Client: The target is a non-specific lipid-transfer protein from the NPAAA clade: MGSSMLAKVTCMAMICFVMGSSIMKANGEIPCGQVQLYVASCVGYLRSPGPSVPEPCCNGIRTVNSQSKTTADRQSVCNCLKSTALSFPGLNPQALAALPANCGVNLPYKISTSIDCNTIKY
The starting nanobody, numbered sequentially like the target, is: EVQLVESGGGLVQAGESLRLSCAASGSISSILVMGWYRQPPGKQREGVAAIDEDGDPSYAESVKGRFAISKANAKNTVYLQMNSLRPEDTAVYYCKVNDDTRQYWGQGTQVTVSS

Co-folded model of the target and the binder:
């Protein structure tokens, strides 16, 4: 019995444990409540668009964007934005789609109630 | 000039309730959003609940069902009813108000939940 055989068995178990941890990476678990809350701050504007987007809305969009590190994060954020828009009926679709650009945020998708977040591949 | 008067923070036991209030006064014209953030010890500030101009409330998942946000439009006041408080709700709670041009922060009120 070689000690390298025992080490290999231990290493394989550790590899599986590490692989399990890798599978548990990020999970895209930016709390949806945070994303939704930031978009909720925009809702007054989105229902009755004025000349400027409120600062808390833009801060929320920027914060959400800066915290999105993985494809899973971006898909999770996208789903939360979509869910938030569905929670607040009467949102102006054009204002919603233009919101990131109006806040100086370059999102590679338009926010809408009909977006397919699975198409986000960055 | 805009003044935010926060009240209702304090030390409570787990399972108890607390109600936070934030009254906005001064040259507020059109309140677009009122809400609450919190900063747990050693952690980043996080959103808790927000309410838009139509009075539709929104909540973080961690407080949904336990906290209730509401407002009194005539008083420019937002409330956070915090029920079934837990030690992990311990934080400095900040009122945040946005009118049509800028945002205002309260000074913060400490909420401490003992087990």
């Amino acid at each position: 019995m070689g000690s390298s055989m025992l080490a290999k068995v231990t290493c394989m178990a550790m590899i599986c444990f590490v692989m399990g941890s890798s599978i548990m990476k990020a999970n895209g678990e930016i709390p949806c409540g945070q994303v939704q809350l930031y978009v909720a701050s925009c809702v007054g504007y989105l229902r009755s668009p004025g000349p400027s987007v409120p600062e808390p809305c833009c801060n929320g969009i920027r914060t959400v964007n800066s915290q999105s590190k993985t494809t899973a994060d971006r898909q999770s954020v996208c789903n939360c934005l979509k869910s938030t828009a569905l929670s607040f009926p009467g949102l102006n679709p054009q204002a919603l789609a233009a919101l990131p650009a109006n806040c100086g945020v370059n999102l590679p998708y338009k926010i809408s109630t009909s977006i397919d977040c699975n198409t986000i591949k960055y | 000039e805009v003044q935010l008067v926060e009240s209702g923070g304090g030390l409570v036991q787990a399972g108890e309730s607390l109600r936070l209030s934030c009254a906005a006064s001064g040259s507020i014209s059109s309140i677009l959003v009122m809400g609450w953030y919190r900063q747990p010890p050693g952690k980043q500030r996080e959103g808790v609940a927000a309410i838009d101009e139509d009075g539709d409330p929104s909540y973080a998942e961690s407080v949904k069902g336990r906290f209730a946000i509401s407002k009194a439009n005539a008083k420019n006041t937002v409330y956070l009813q915090m029920n079934s408080l837990r030690p992990e709700d311990t934080a400095v709670y900040y009122c945040k108000v946005n009118d049509d041009t800028r945002q205002y922060w309260g000074q913060g009120t400490q909420v401490t939940v003992s087990s």

Consultant: All structures and binding effects here are predictions, made by evaluating computer-modelled interfaces rather than by measurement.

Client: What does D99T do in the binder's CDR3?

Consultant: The predicted effect is neutral. Threonine removes a negative charge, but the model finds no reliable binding position with either residue, so there are no contacts to compare. The starting design remains the current lead.

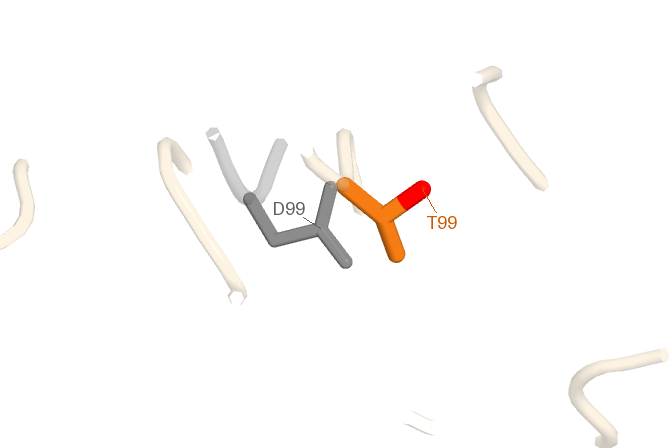
Binder mutation D99T has no target residue near enough to draw; close-ups show old side chains in gray, new ones in orange and target residues in blue. Throughout, dashed lines are the polar contacts of just the one model drawn; only those that persist from model to model count as bonds in the text.

Client: How about A50V/D56E in CDR2?

Consultant: This mutant is less likely to bind, by the model, and is dropped. Both side chains grow, and position 56 stays acidic. With no dependable placement before or after, contacts cannot explain the decline.

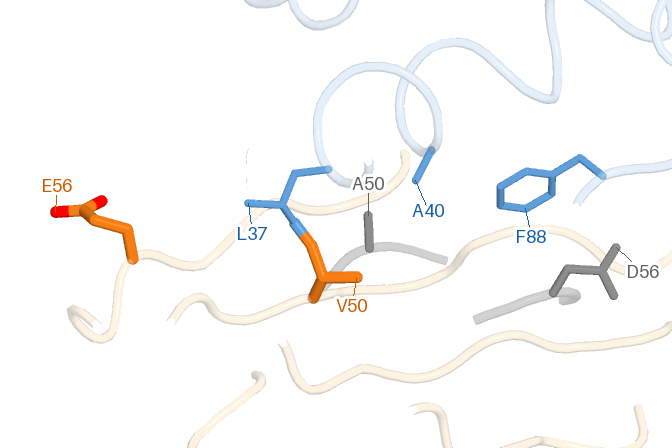
Binder mutations A50V/D56E are shown with target L37, A40 and F88.

Client: And L32Y/K96R/Q103L?

Consultant: Predicted binding is essentially unchanged. CDR1 gains an aromatic ring, while CDR3 trades one positive residue for another and an amide for a hydrophobic group. The nanobody still finds no clear site, and the start stays in place.

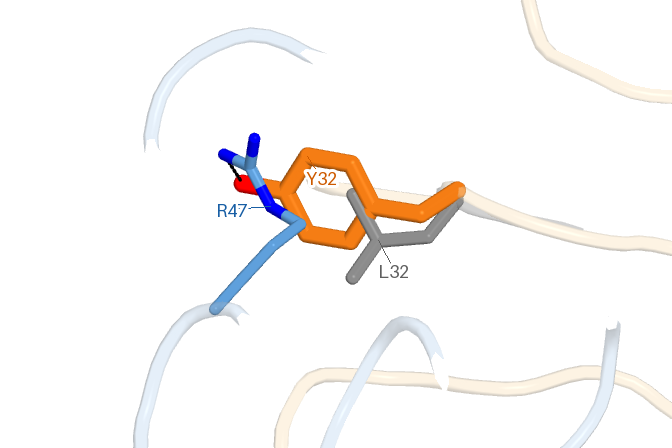
L32Y is shown with target R47, the old binder overlaid on the new pose.

Client: What happens with L32F/D99Y?

Consultant: The calculation neither favors nor disfavors it, so it is not kept. Aromatic rings can bury a lot of surface, but adding them to CDR1 and CDR3 here leaves the docking as uncertain as before.

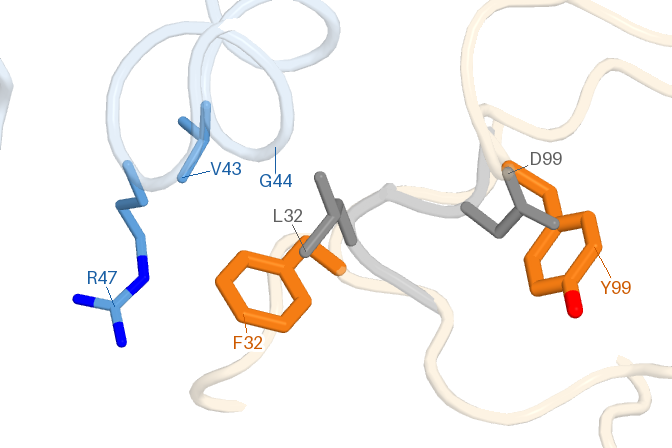
L32F/D99Y is shown with target V43, G44 and R47, the old binder overlaid on the new pose.

Client: What about S58W in CDR2?

Consultant: The predicted effect is negative, and the starting design is retained. A small polar side chain becomes the bulkiest aromatic one, but neither version docks convincingly, so I cannot point to a responsible contact.

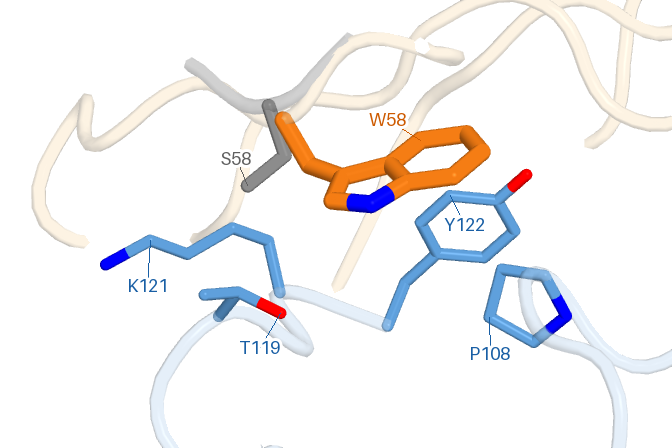
S58W is shown with target P108, T119, K121 and Y122, the old binder overlaid on the new pose.

Client: How does D56T/S58F/Q103K fare?

Consultant: Predicted binding is stronger, and this mutant becomes the current lead. A defined interface now appears. Binder F58 nestles against the target's helical residues Q36, L37, A40 and V43, along with F88 in a loop. Binder T56 also rests against that F88, while K103 in CDR3 has no consistent partner.

The patch is mostly hydrophobic, so a phenyl ring and threonine's methyl group plausibly suit it better than serine and charged aspartate. The three mutations arrive together, however, and none can take the credit alone.

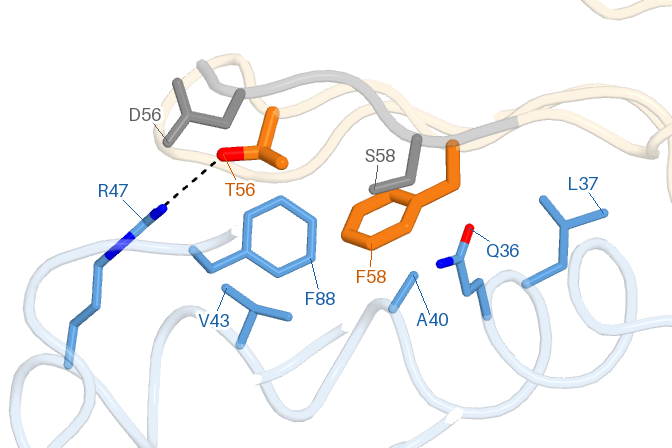
S58F and D56T are shown with target Q36, L37, A40, V43, R47 and F88.

Client: From there, what does V33S/D54W/F58M do?

Consultant: It is strongly disfavored by the calculation. In the current lead, binder V33 in CDR1 sits against target A40 and S41, binder D54 in CDR2 forms a salt bridge with target R47, and binder F58 covers the hydrophobic patch. The mutant gives up valine's nonpolar surface, the negative charge and the rigid ring, and no longer docks reliably. Any of those losses could matter.

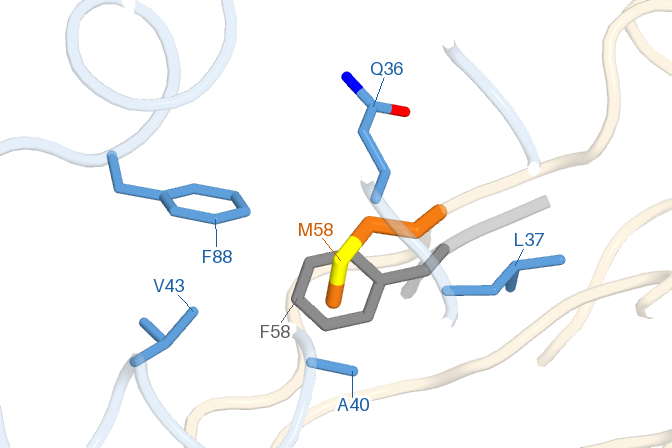
F58M is shown with target Q36, L37, A40, V43 and F88.

Client: And the chemically closer substitutions D54E/F58Y/N98Q?

Consultant: Predicted binding is much weaker, with no trustworthy placement left. Besides the contacts of binder D54 and F58, the current lead has N98 in CDR3 hydrogen bonding to target S41 and lying against target P56. Glutamate and glutamine preserve the chemistry but add a carbon, and tyrosine brings a hydroxyl to a largely nonpolar site. I infer that exact fit matters in at least one of these places.

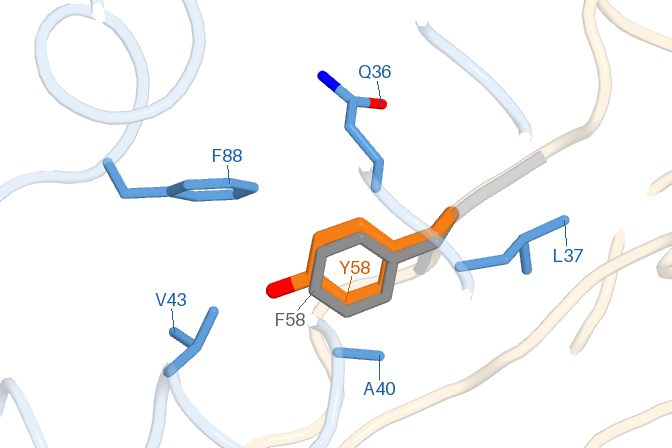
F58Y is overlaid on the earlier design's pose, with target Q36, L37, A40, V43 and F88.

Client: What is the effect of T56Q alone?

Consultant: The mutant is far less likely to bind, by the model. Binder T56 leans on target F88, whereas glutamine leaves the whole binding position uncertain. A compact, branched side chain probably fits beside that ring better than a longer, flexible polar one. Threonine stays.

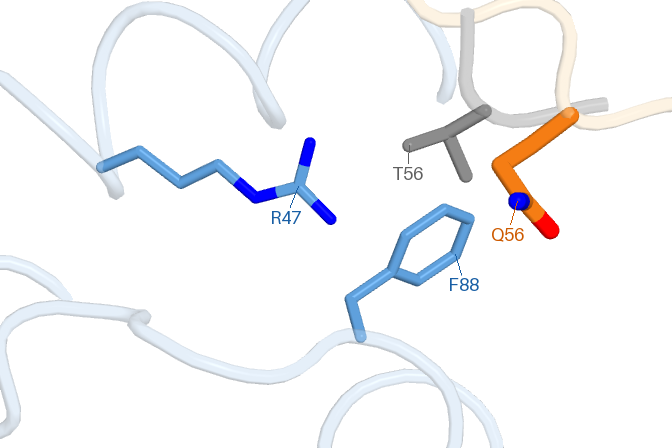
T56Q is shown with target R47 and F88.

Client: How about D99I?

Consultant: The predicted effect is strongly negative, so D99 remains. That binder aspartate only grazes target P56, yet with isoleucine the defined interface disappears. So light a contact does not account for the loss. A fully hydrophobic residue may be unsuited to this part of CDR3.

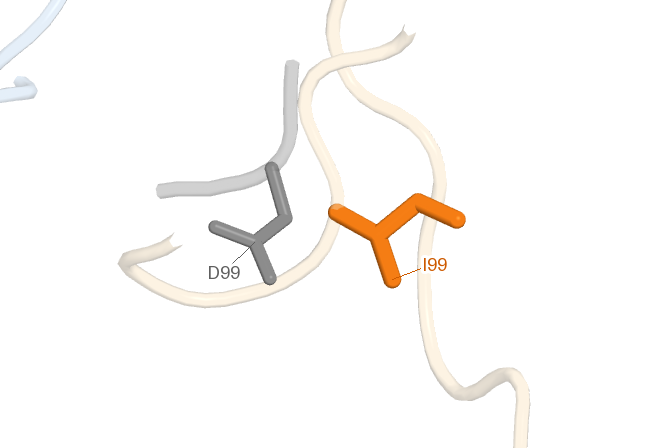
D99I is overlaid on the earlier design's pose, with no target residue near enough to draw.

Client: And Y59M in CDR2?

Consultant: The calculation heavily disfavors it. Binder Y59 merely brushes target G33 and L37, but the methionine version has no settled position. The ring might support the nanobody's own structure next to F58, though the target contacts do not show that. The current lead stands.

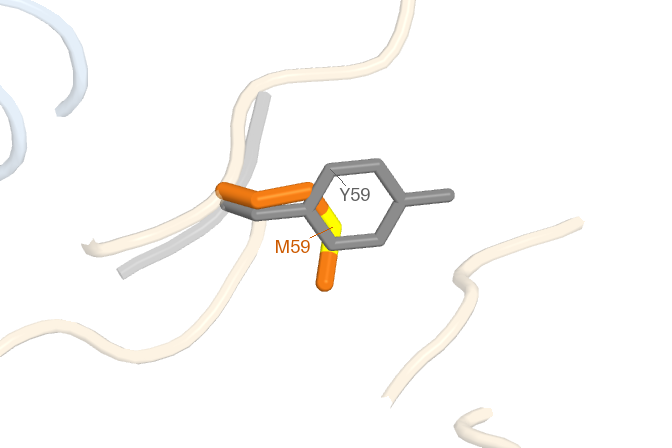
Y59M is shown, with no target residue within drawing range.

Client: What comes of E53Q/F58H?

Consultant: Predicted binding is far weaker, and the docking becomes unreliable. Binder E53 in CDR2 has only a glancing contact with target G44, while binder F58 is embedded in the interface. Histidine's smaller, more polar ring is a likely mismatch for the hydrophobic patch, but the charge lost at 53 could also contribute.

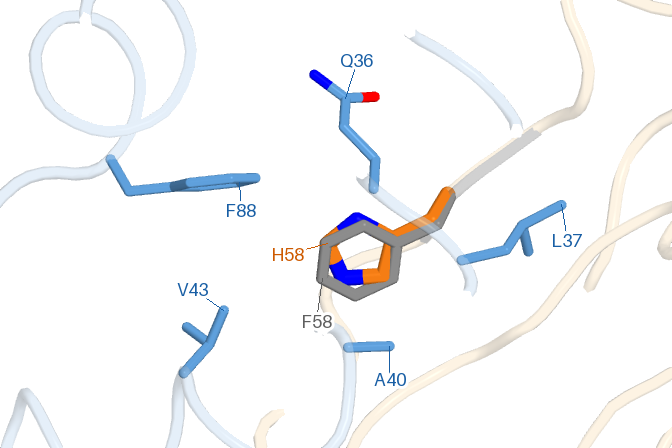
F58H is overlaid on the earlier design's pose, with target Q36, L37, A40, V43 and F88.

Client: What does D99T do on the current lead?

Consultant: Here the predicted effect is positive, and the mutation is carried forward. Binder T99 skims target P56 much as aspartate does, but binder K103 now settles against that proline too. The benefit may therefore be indirect, through the way CDR3 sits.

Threonine is branched like isoleucine, but smaller and still polar, which may explain their different outcomes. The same mutation is neutral in the starting design, perhaps because there is no established interface for it to refine.

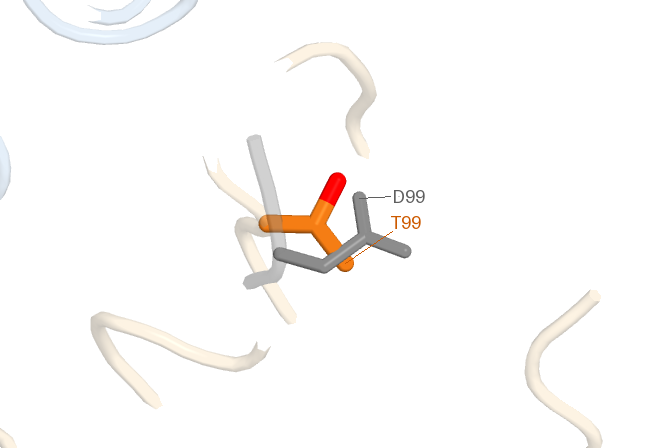
D99T is shown, with no target residue close enough to include.

Client: How does L32E/Y59I compare?

Consultant: By the model, it is much less likely to bind, and it loses its clear placement. In the current lead, binder L32 in CDR1 lies against target P54, a nonpolar contact for which charged glutamate seems poorly suited. Isoleucine also removes the ring at binder position 59, near target G33 and L37. Either mutation could be responsible, and neither is kept.

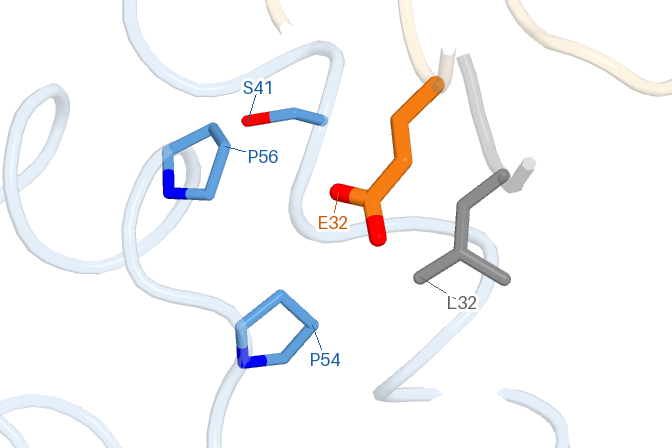
L32E is shown with target S41, P54 and P56.

Client: And Y59V/T99L/R102F?

Consultant: This is strongly disfavored by the calculation, with no credible docking. Binder Y59 lightly touches the target helix, and T99 and R102 in CDR3 sit at the fringe of target P56. Those faint contacts explain little. The result is consistent with the single mutants that lose the ring at 59 or make 99 hydrophobic, so it says little about R102F itself.

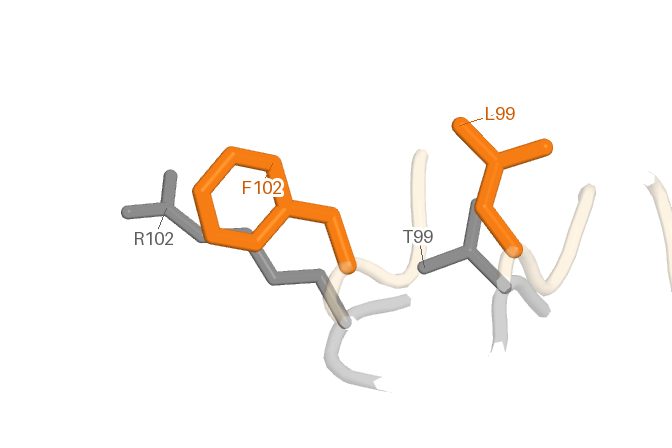
R102F and T99L are overlaid on the earlier design's pose, with no target residue near enough to draw.

Client: What about S30R/P57L?

Consultant: Predicted binding is much stronger, making this the current lead. Neither binder position, 30 in CDR1 or 57 in CDR2, holds a lasting target contact before or after. What appears is a hydrogen bond from binder T56 to target R47.

Replacing the rigid proline may let its neighbor T56 turn toward the arginine. That is an inference, and the pair does not separate it from an effect of the added positive charge at 30.

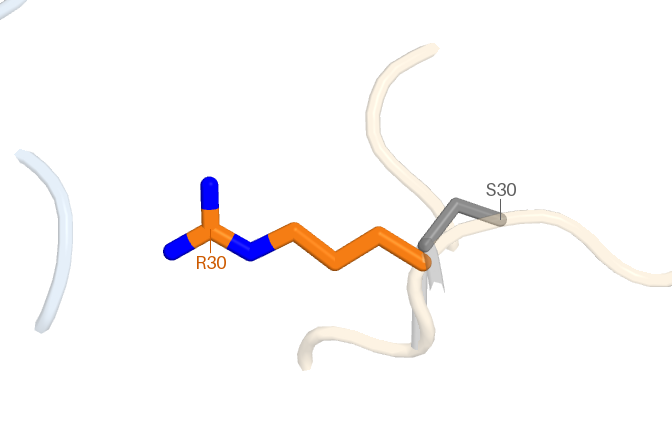
S30R is shown, with no target residue within drawing range.

Client: What happens with F58M/T99V/D100K?

Consultant: The predicted effect is large and negative, and the mutant is set aside without a reliable binding position. Methionine removes the binder's ring from the hydrophobic patch, and valine removes the hydroxyl of binder T99 near target P56. Binder D100 in CDR3 makes a backbone-to-backbone hydrogen bond with target E55. Lysine might seem a natural partner for that glutamate, but the existing bond does not use the side chains, so charge reversal need not help it. The individual effects cannot be separated.

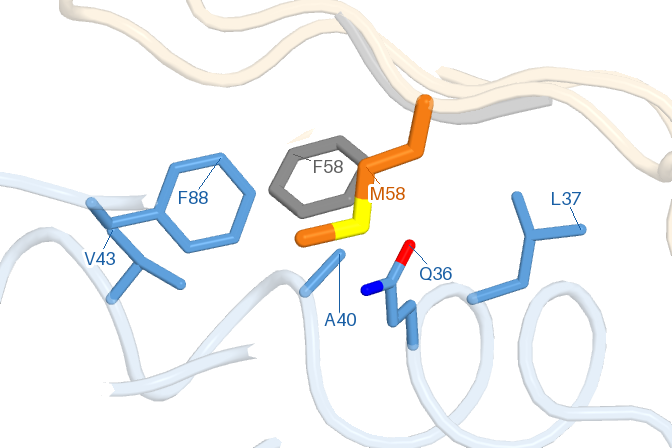
F58M is overlaid on the earlier design's pose, with target Q36, L37, A40, V43 and F88.

Client: And Y59F?

Consultant: Predicted binding is about the same, so the current lead keeps tyrosine. Binder F59 brushes target G33 and L37 just as Y59 does. Set beside the methionine result, this suggests that the ring matters and its hydroxyl is dispensable.

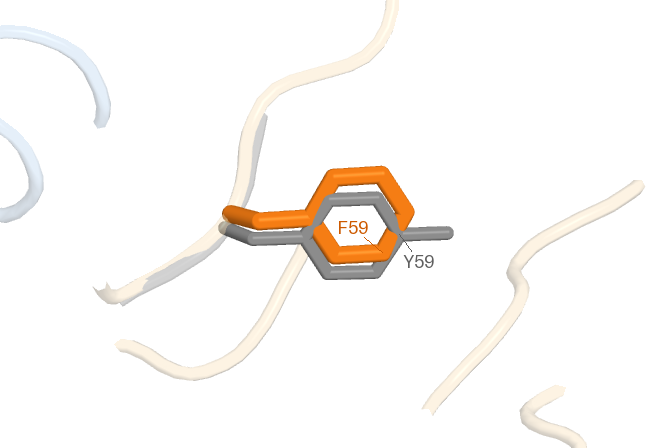
Y59F is shown, with no target residue close enough to include.

Client: Which design comes out best overall?

Consultant: It is S30R/D56T/P57L/S58F/D99T/Q103K, which has a confidently modelled interface and much stronger predicted binding than the start.
Its sequence is: EVQLVESGGGLVQAGESLRLSCAASGSISRILVMGWYRQPPGKQREGVAAIDEDGTLFYAESVKGRFAISKANAKNTVYLQMNSLRPEDTAVYYCKVNTDTRKYWGQGTQVTVSS

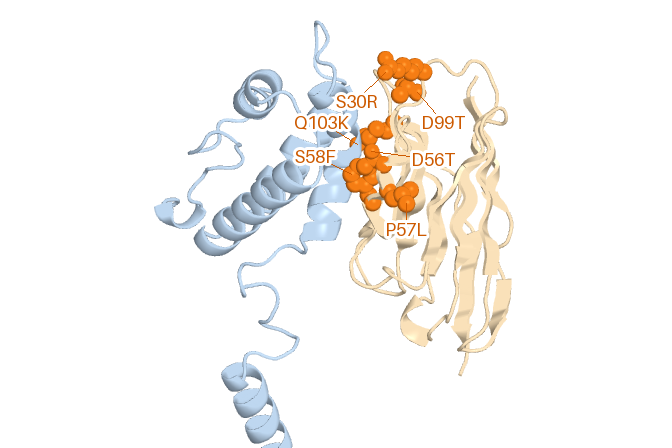
The final complex shows the target in pale blue, the binder in pale orange and side chains that differ from the start as orange spheres.

Client: What does this target want from a binder?

Consultant: The predictions favor a hydrophobic center with well-placed polar partners around it. Binder F58 supplies a nonpolar ring for target Q36, L37, A40, V43 and F88. Compact binder T56 both touches target F88 and hydrogen bonds to target R47, which also pairs with the short acidic side chain of binder D54. Nonpolar binder V33 covers target A40 and S41, and binder L32 meets target P54.

In CDR3, the binder's N98 amide bonds to target S41, binder N98 and K103 rest against target P56, and the backbone of binder D100 pairs with that of target E55. The framework contributes too: binder G47 hydrogen bonds through its backbone to target Q34, and binder E61 bonds to the backbone of target C32 and G33.

At the binder's edges, the predictions favor an aromatic ring at 59, small polar threonine at 99, and R30 together with L57. They argue against glutamine at 56, methionine at 59 and isoleucine at 99. Mutants that replace F58, D54, N98, L32 or V33 in the docked design also have much weaker predicted binding, though always with other mutations present. Even a residue that hardly reaches the target should not be assumed free to change.